The target is a VapC ribonuclease from Actinomycetales bacterium mxb001, or possibly one domain of it.

Target sequence: MIVPDVNLLLYAMNYDSDQHEAAWTWWESAQHGPERIGLAWSVITAYIRLTTSPVVMPRPLSVEQATADARSWTESPLTDMLVPGSEHLHVMERLLDEAGNGGELTSDAHLAALAMENAGTVFSTDHDFARFPSIRWVNPLDR

Starting binder, an 81-residue minibinder: DDDDDDDDGRRYSELDQAILKWLMKRVKYHSRRFQEFLDDKKKDKDGDFDDDERREFNFLRQAFLRIYRFLLKYILILKAQ

A model of the two together, with the target as the first chain:
Amino acid sequence: MIVPDVNLLLYAMNYDSDQHEAAWTWWESAQHGPERIGLAWSVITAYIRLTTSPVVMPRPLSVEQATADARSWTESPLTDMLVPGSEHLHVMERLLDEAGNGGELTSDAHLAALAMENAGTVFSTDHDFARFPSIRWVNPLDR
Amino acid sequence: DDDDDDDDGRRYSELDQAILKWLMKRVKYHSRRFQEFLDDKKKDKDGDFDDDERREFNFLRQAFLRIYRFLLKYILILKAQ
Repeated sequence: MIVPDVNLLLYAMNYDSDQHEAAWTWWESAQHGPERIGLAWSVITAYIRLTTSPVVMPRPLSVEQATADARSWTESPLTDMLVPGSEHLHVMERLLDEAGNGGELTSDAHLAALAMENAGTVFSTDHDFARFPSIRWVNPLDR
Repeated sequence: DDDDDDDDGRRYSELDQAILKWLMKRVKYHSRRFQEFLDDKKKDKDGDFDDDERREFNFLRQAFLRIYRFLLKYILILKAQ
């Protein structure tokens, strides 16, 4: 199961980014299988918030455009929407203990915990995921 | 059905039908975004676009072509099993 972080989706949909072509190619290919996509709602909400923000984006999307992108991903037959299990906070605590820190790592630990609960791999350009030795993490753009 | 027990007689699974429907929706979506870009700019194609508009044109065109090729490839895979 492929569990994408928001930064890959931001690059994929922002043609002004230097990493756009690589991220877009990866993301489109990933959506066509054979592996399933595991989407976190925290990733979807961050995508909509960041892409519609004029502070973050040189050319912000409208709400209609951002939600159309998100809808295309969530409506895929190969997508599972990930929800925390009953042990989710316990899994997050173990991950944060492994990293020896909280703070900025808390949202990364949440996504990592969702991936662990679903036997998934986190796909992200954020090297902070290397701080969780118990998870599988890949940066697909390092190629 | 009794005379066509092969690939063409074997109908697509519920999952394959859902994926085809989803791919067709994506082709339509990317086609509409490209058309909206052209309508918004109301320009000739002969380089009236600035560098940013030219990048957006190329992105929207490639997005459509890539998703269309995935749809075609998926149909070919289903026919080949």

The site spans helices and loops of the target. It offers ring-shaped side chains (Y15, H20, W24, H32, P77), acidic ones (D16, E28, D69, E75) and the basic R59, and the binder meets it with two helices.

All structures and outcomes here come from computer prediction, and no binding has been measured. Each mutant is built from and compared with the parent, the best design so far. Swaps are always in the binder.

## Mutant 1

On the binder's first helix, A18 and I19 rest on target P77. W22 lies against target Q31, H32, S76 and P77 and hydrogen-bonds to the S72 backbone. What follows from A to Q at position 18, I to R at position 19 and W to D at position 22?

Result: The mutant is predicted to bind far more weakly, with no reliable placement on the target. Polar side chains probably suit this patch poorly, though no single swap can be blamed.

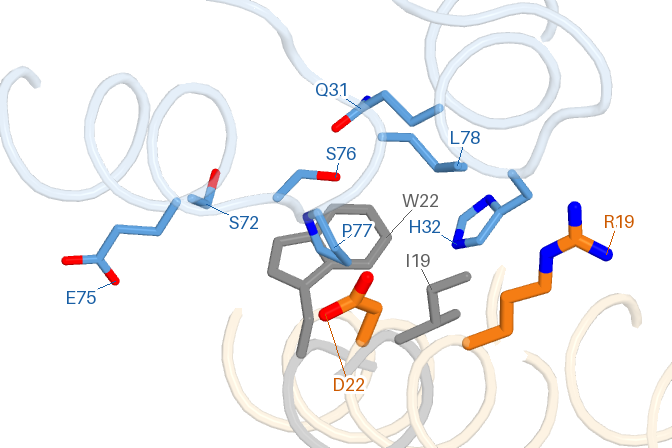
W to D at position 22 and I to R at position 19 near target H32 and P77, with old side chains gray, new ones orange and target residues blue. Throughout, dashed lines are the polar contacts of just the one model drawn; the text follows the consensus of the predictions, so the two can differ.

## Mutant 2

F70, on the binder's second helix, leans on target H32. How does F to K at position 70 fare?

Result: It is predicted to be severely damaging, and no trustworthy pose emerges. A flexible, charged chain probably cannot replace a flat ring against histidine.

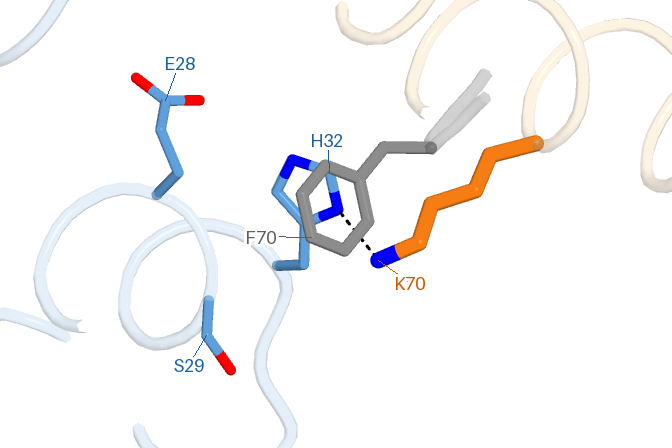
F to K at position 70, beside target E28 and H32.

## Mutant 3

Binder I19 touches target P77. What does I to A at position 19 do by itself?

Result: The mutant underperforms badly in silico, and its placement is uncertain. Alanine is likely too short to cover the proline.

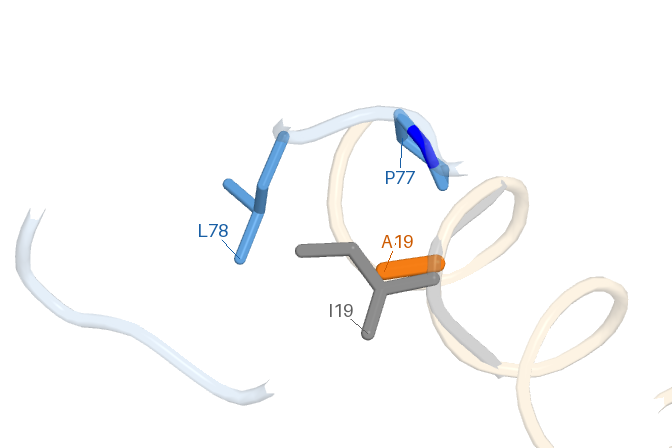
I to A at position 19, overlaid on the parent's pose, with target P77 and L78.

## Mutant 4

Binder A18 also touches target P77. What about A to L at position 18?

Result: Weaker binding is predicted, without a dependable pose. Leucine is nonpolar too, so crowding is the likelier problem.

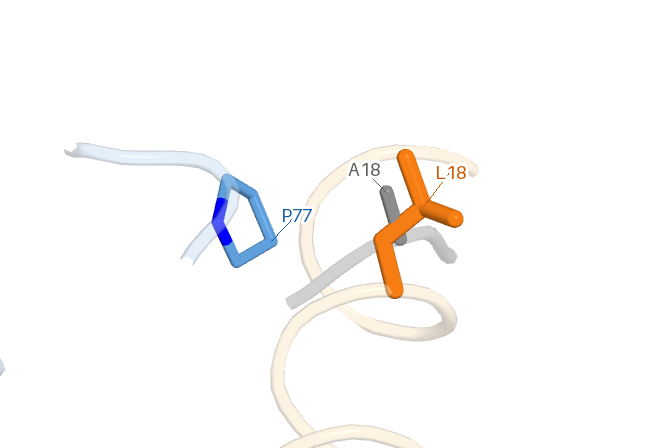
A to L at position 18, next to target P77.

## Mutant 5

Binder R26 forms a salt bridge with target E28 and hydrogen-bonds to H32 and S72. Binder R33 pairs with target D69, while E56 lies against target Y15 and hydrogen-bonds to it. What comes of R to K at position 26, R to Y at position 33 and E to Q at position 56?

Result: The trio underperforms in silico and has no convincing pose. Losing arginine's multiple hydrogen bonds or a salt bridge may contribute.

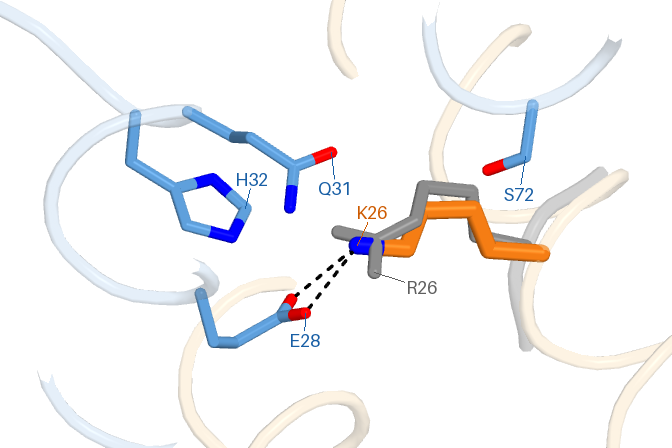
R to K at position 26, among target E28, H32 and S72.

## Mutant 6

Binder F59, on the second helix, nestles among target Y15, H20 and W24. How does F to K at position 59 compare?

Result: The swap is predicted to be highly damaging, leaving the pose unresolved. This aromatic cluster probably prefers a ring to a charge.

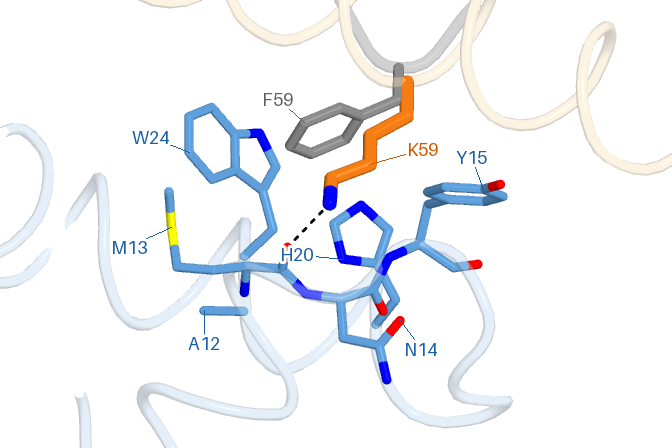
F to K at position 59, facing target Y15, H20 and W24.

## Mutant 7

Binder Y29 contacts target A68 and hydrogen-bonds to D69. Binder D52 pairs with target R59 but sits near the like-charged D16. Binder R66 lies on target W24 and hydrogen-bonds to T25. What happens with Y to E at position 29, D to S at position 52 and R to E at position 66?

Result: The mutant outperforms in silico and becomes the parent. S52 hydrogen-bonds to target R59, while E29 and E66 only graze target A68 and W24, respectively. Relief of repulsion from target D16 may help, but the swaps cannot be credited separately.

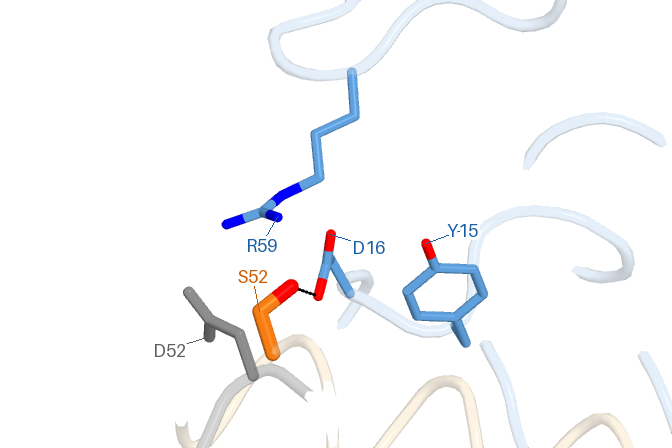
D to S at position 52, near target D16 and R59.

## Mutant 8

Binder I19 covers target P77, R26 pairs with target E28, and E66 brushes target W24. What is the effect of I to A at position 19, R to Q at position 26 and E to T at position 66?

Result: Much weaker binding is predicted, with no reliable pose. The alanine swap was already costly alone, and glutamine cannot form a salt bridge.

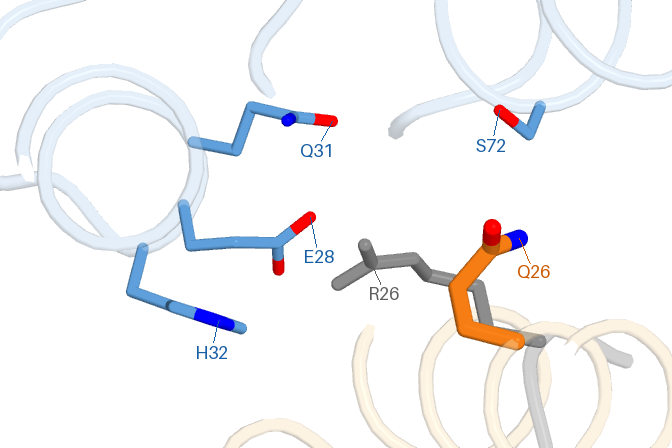
R to Q at position 26, near target E28 and S72.

## Mutant 9

In the current parent, F59 still sits among target Y15, H20 and W24. How does F to K at position 59 behave here?

Result: It again underperforms heavily in silico, with uncertain placement. The inherited swaps do not appear to make the ring dispensable.

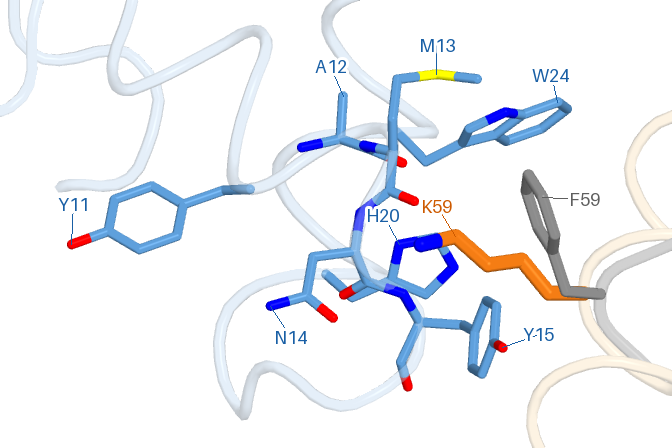
F to K at position 59, overlaid on the parent's pose, with target Y15, H20 and W24.

## Mutant 10

Binder R26 pairs with target E28, whereas Y74, on the second helix, has no lasting target contact. What do R to Q at position 26 and Y to Q at position 74 bring?

Result: The pair is predicted to be very damaging, and no credible pose appears. Loss of the salt bridge is the natural suspect, though not proven.

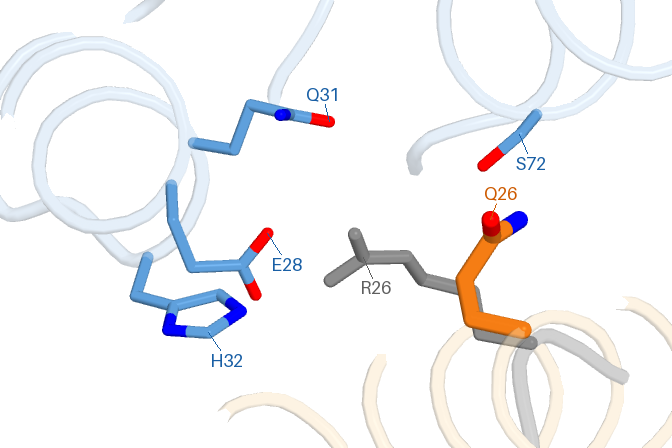
R to Q at position 26, overlaid on the parent's pose, with target E28 and H32.

## Mutant 11

Binder E66 only skims target W24. What does E to T at position 66 do alone?

Result: The swap is predicted to be advantageous and is carried forward. T66 just reaches target E28, a contact too faint to explain the gain. This suggests that mutant 8 suffered from its other swaps.

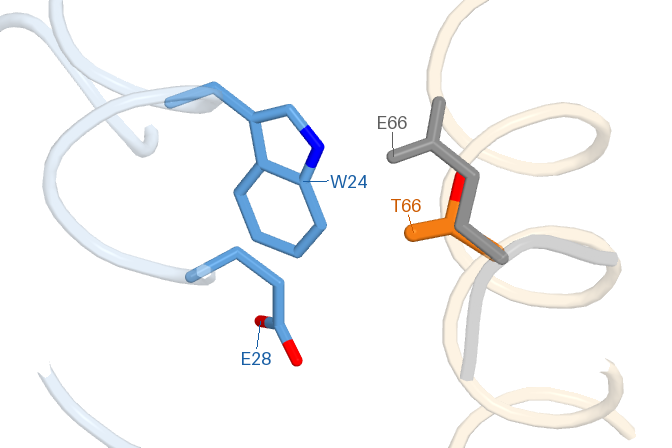
E to T at position 66, beside target W24 and E28.

## Mutant 12

Binder F59 now contacts target M13 as well as Y15, H20 and W24. What does F to K at position 59 do to this parent?

Result: The mutant is predicted to bind far more weakly. K59 still touches target Y15 and H20 and hydrogen-bonds to the Y15 backbone, but loses M13 and W24. Elsewhere, binder I67 meets target W24 and binder W22 leaves target H32. The new contacts apparently cannot repay the lost ring packing.

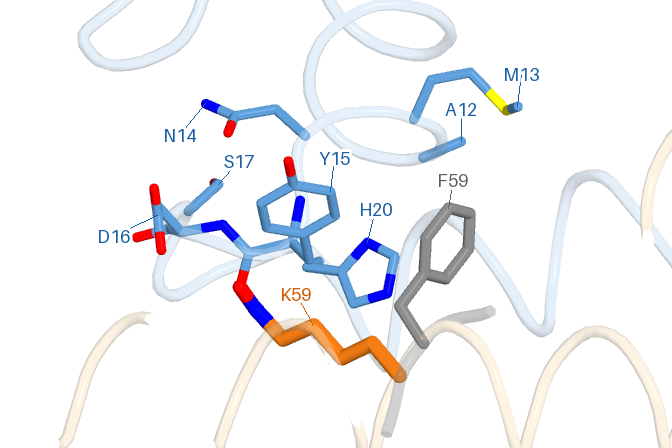
F to K at position 59, near target M13, Y15 and H20.

## Mutant 13

Binder E56 packs and hydrogen-bonds with target Y15 and pairs with target R59, while F59 occupies the aromatic cluster. How do E to R at position 56 and F to K at position 59 fare together?

Result: The mutant underperforms in silico, though less severely than with the lysine alone. K59 again misses target M13 and W24. R56 lies against the like-charged target R59 and forms a salt bridge with target D16, which binder R55 gives up. The arginine may partly offset the missing ring.

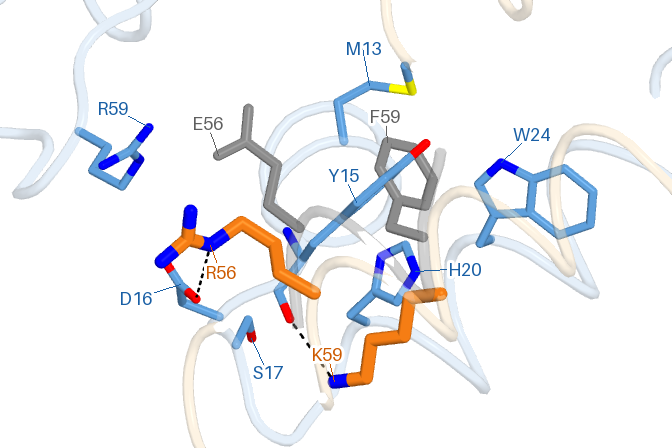
E to R at position 56 and F to K at position 59, with target Y15, D16 and R59.

## Mutant 14

Binder F59 contacts target M13, Y15, H20 and W24, and F70 contacts target E28 and H32. What about F to K at both positions 59 and 70?

Result: The combination is predicted to be deeply damaging and yields no dependable pose, in keeping with each swap alone.

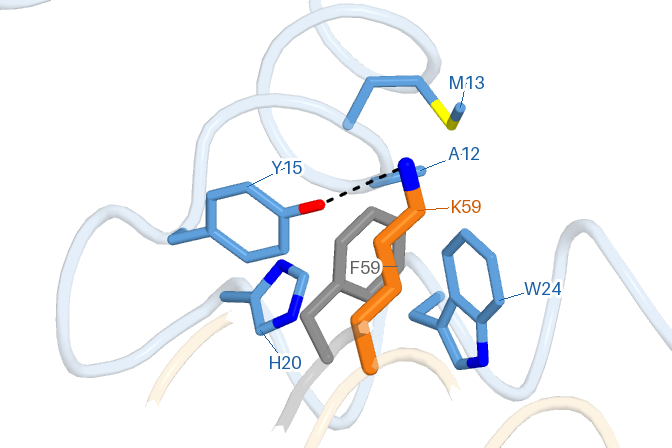
F to K at position 59, among target M13, Y15, H20 and W24.

## Mutant 15

Binder R26 bonds with target E28 and S72, E56 with target Y15 and R59, and F59 fills the cluster. What follows from R to K at position 26, E to F at position 56 and F to Y at position 59?

Result: Far weaker binding is predicted, and the pose is unclear. Even the conservative swaps may carry a cost, but none is isolated.

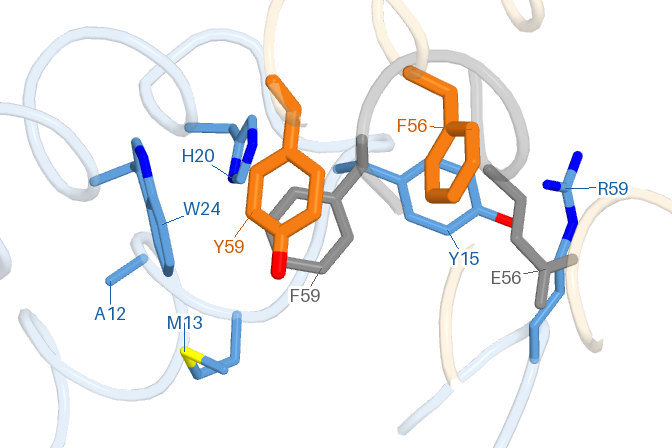
E to F at position 56 and F to Y at position 59, near target Y15, W24 and R59.

## Mutant 16

Binder L15 grazes target P77, A18 rests on it, and E56 engages target Y15 and R59. How do L to M at position 15, A to V at position 18 and E to D at position 56 compare?

Result: The mutant underperforms by a wide margin in silico, without a reliable pose. Valine may crowd the proline, or aspartate may fall short of the tyrosine.

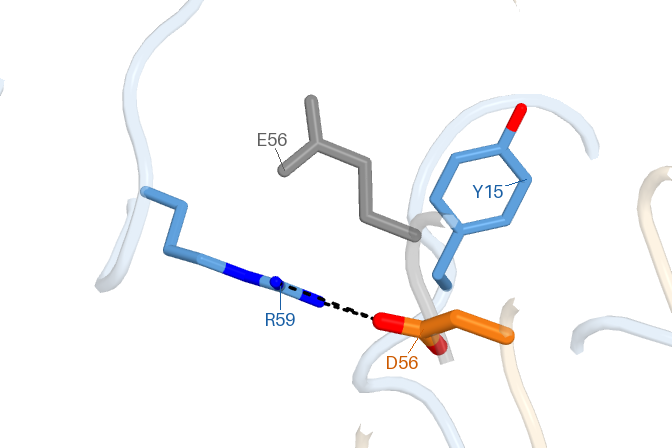
E to D at position 56, with target Y15 and R59.

## Mutant 17

Binder E56 contacts target Y15 and R59, while Y74 has no consistent partner. What comes of E to K at position 56 and Y to Q at position 74?

Result: The mutant is predicted to bind more tightly and becomes the parent. K56 lies along target Y15, without the former hydrogen bond or salt bridge, and Q74 makes no stable contact. These contacts do not explain the gain, and either swap could be responsible.

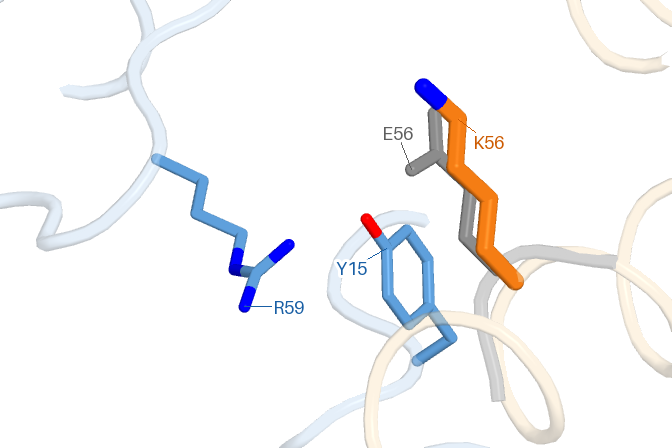
E to K at position 56, beside target Y15 and R59.

## Mutant 18

Binder F59 sits in the cluster, Q62 brushes target W24, and F70 leans on target H32. What happens with F to K at position 59, Q to S at position 62 and F to K at position 70?

Result: The set is predicted to be strongly damaging. K70 forms a salt bridge with target E28 and a hydrogen bond to H32, but K59 loses target M13 and W24, and S62 has no lasting contact. Binder R26, S52 and R55 each lose a polar link. Once more, the added bonds seem a poor trade for the rings.

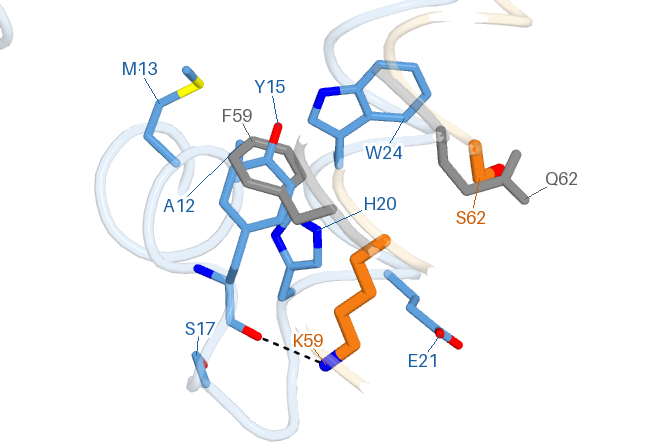
F to K at position 59 and Q to S at position 62, near target Y15, H20 and W24.

## What this target wants

The best design is mutant 17, which carries E29, S52, K56, T66 and Q74. It far outperforms the start in silico, and its interface is predicted with confidence.

Its sequence: DDDDDDDDGRRYSELDQAILKWLMKRVKEHSRRFQEFLDDKKKDKDGDFDDSERRKFNFLRQAFLTIYRFLLKQILILKAQ

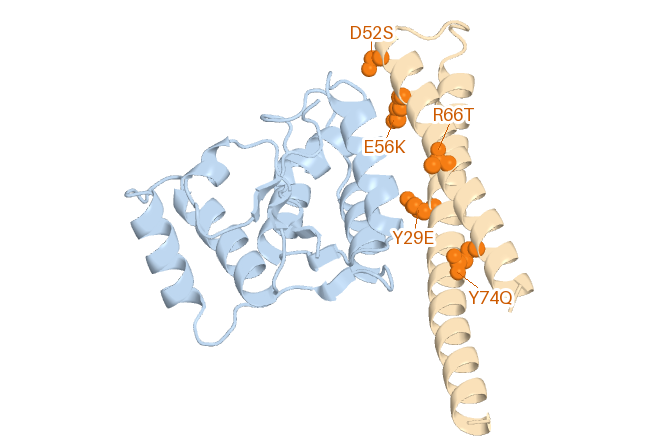
The whole complex, with the target pale blue, the binder pale orange and side chains that differ from the start as orange spheres.

The predictions favor a nonpolar core: binder F59 among target M13, Y15, H20 and W24, F70 on target H32, and a small A18 beside a larger I19 on target P77. Binder W22 spans target H32, S76 and P77, though it is never swapped alone.

Around this core, the model pairs binder K25, R26, R33 and R55 with target E75, E28, D69 and D16, respectively. Every mutant replacing R26 underperforms, always alongside other swaps. Threonine is favored over glutamate at position 66, where it finally rests on target W24. With less certainty, a neutral serine suits position 52 and a long basic side chain suits position 56.

The predictions argue against lysine in place of either phenylalanine, shrinking position 19 or enlarging position 18.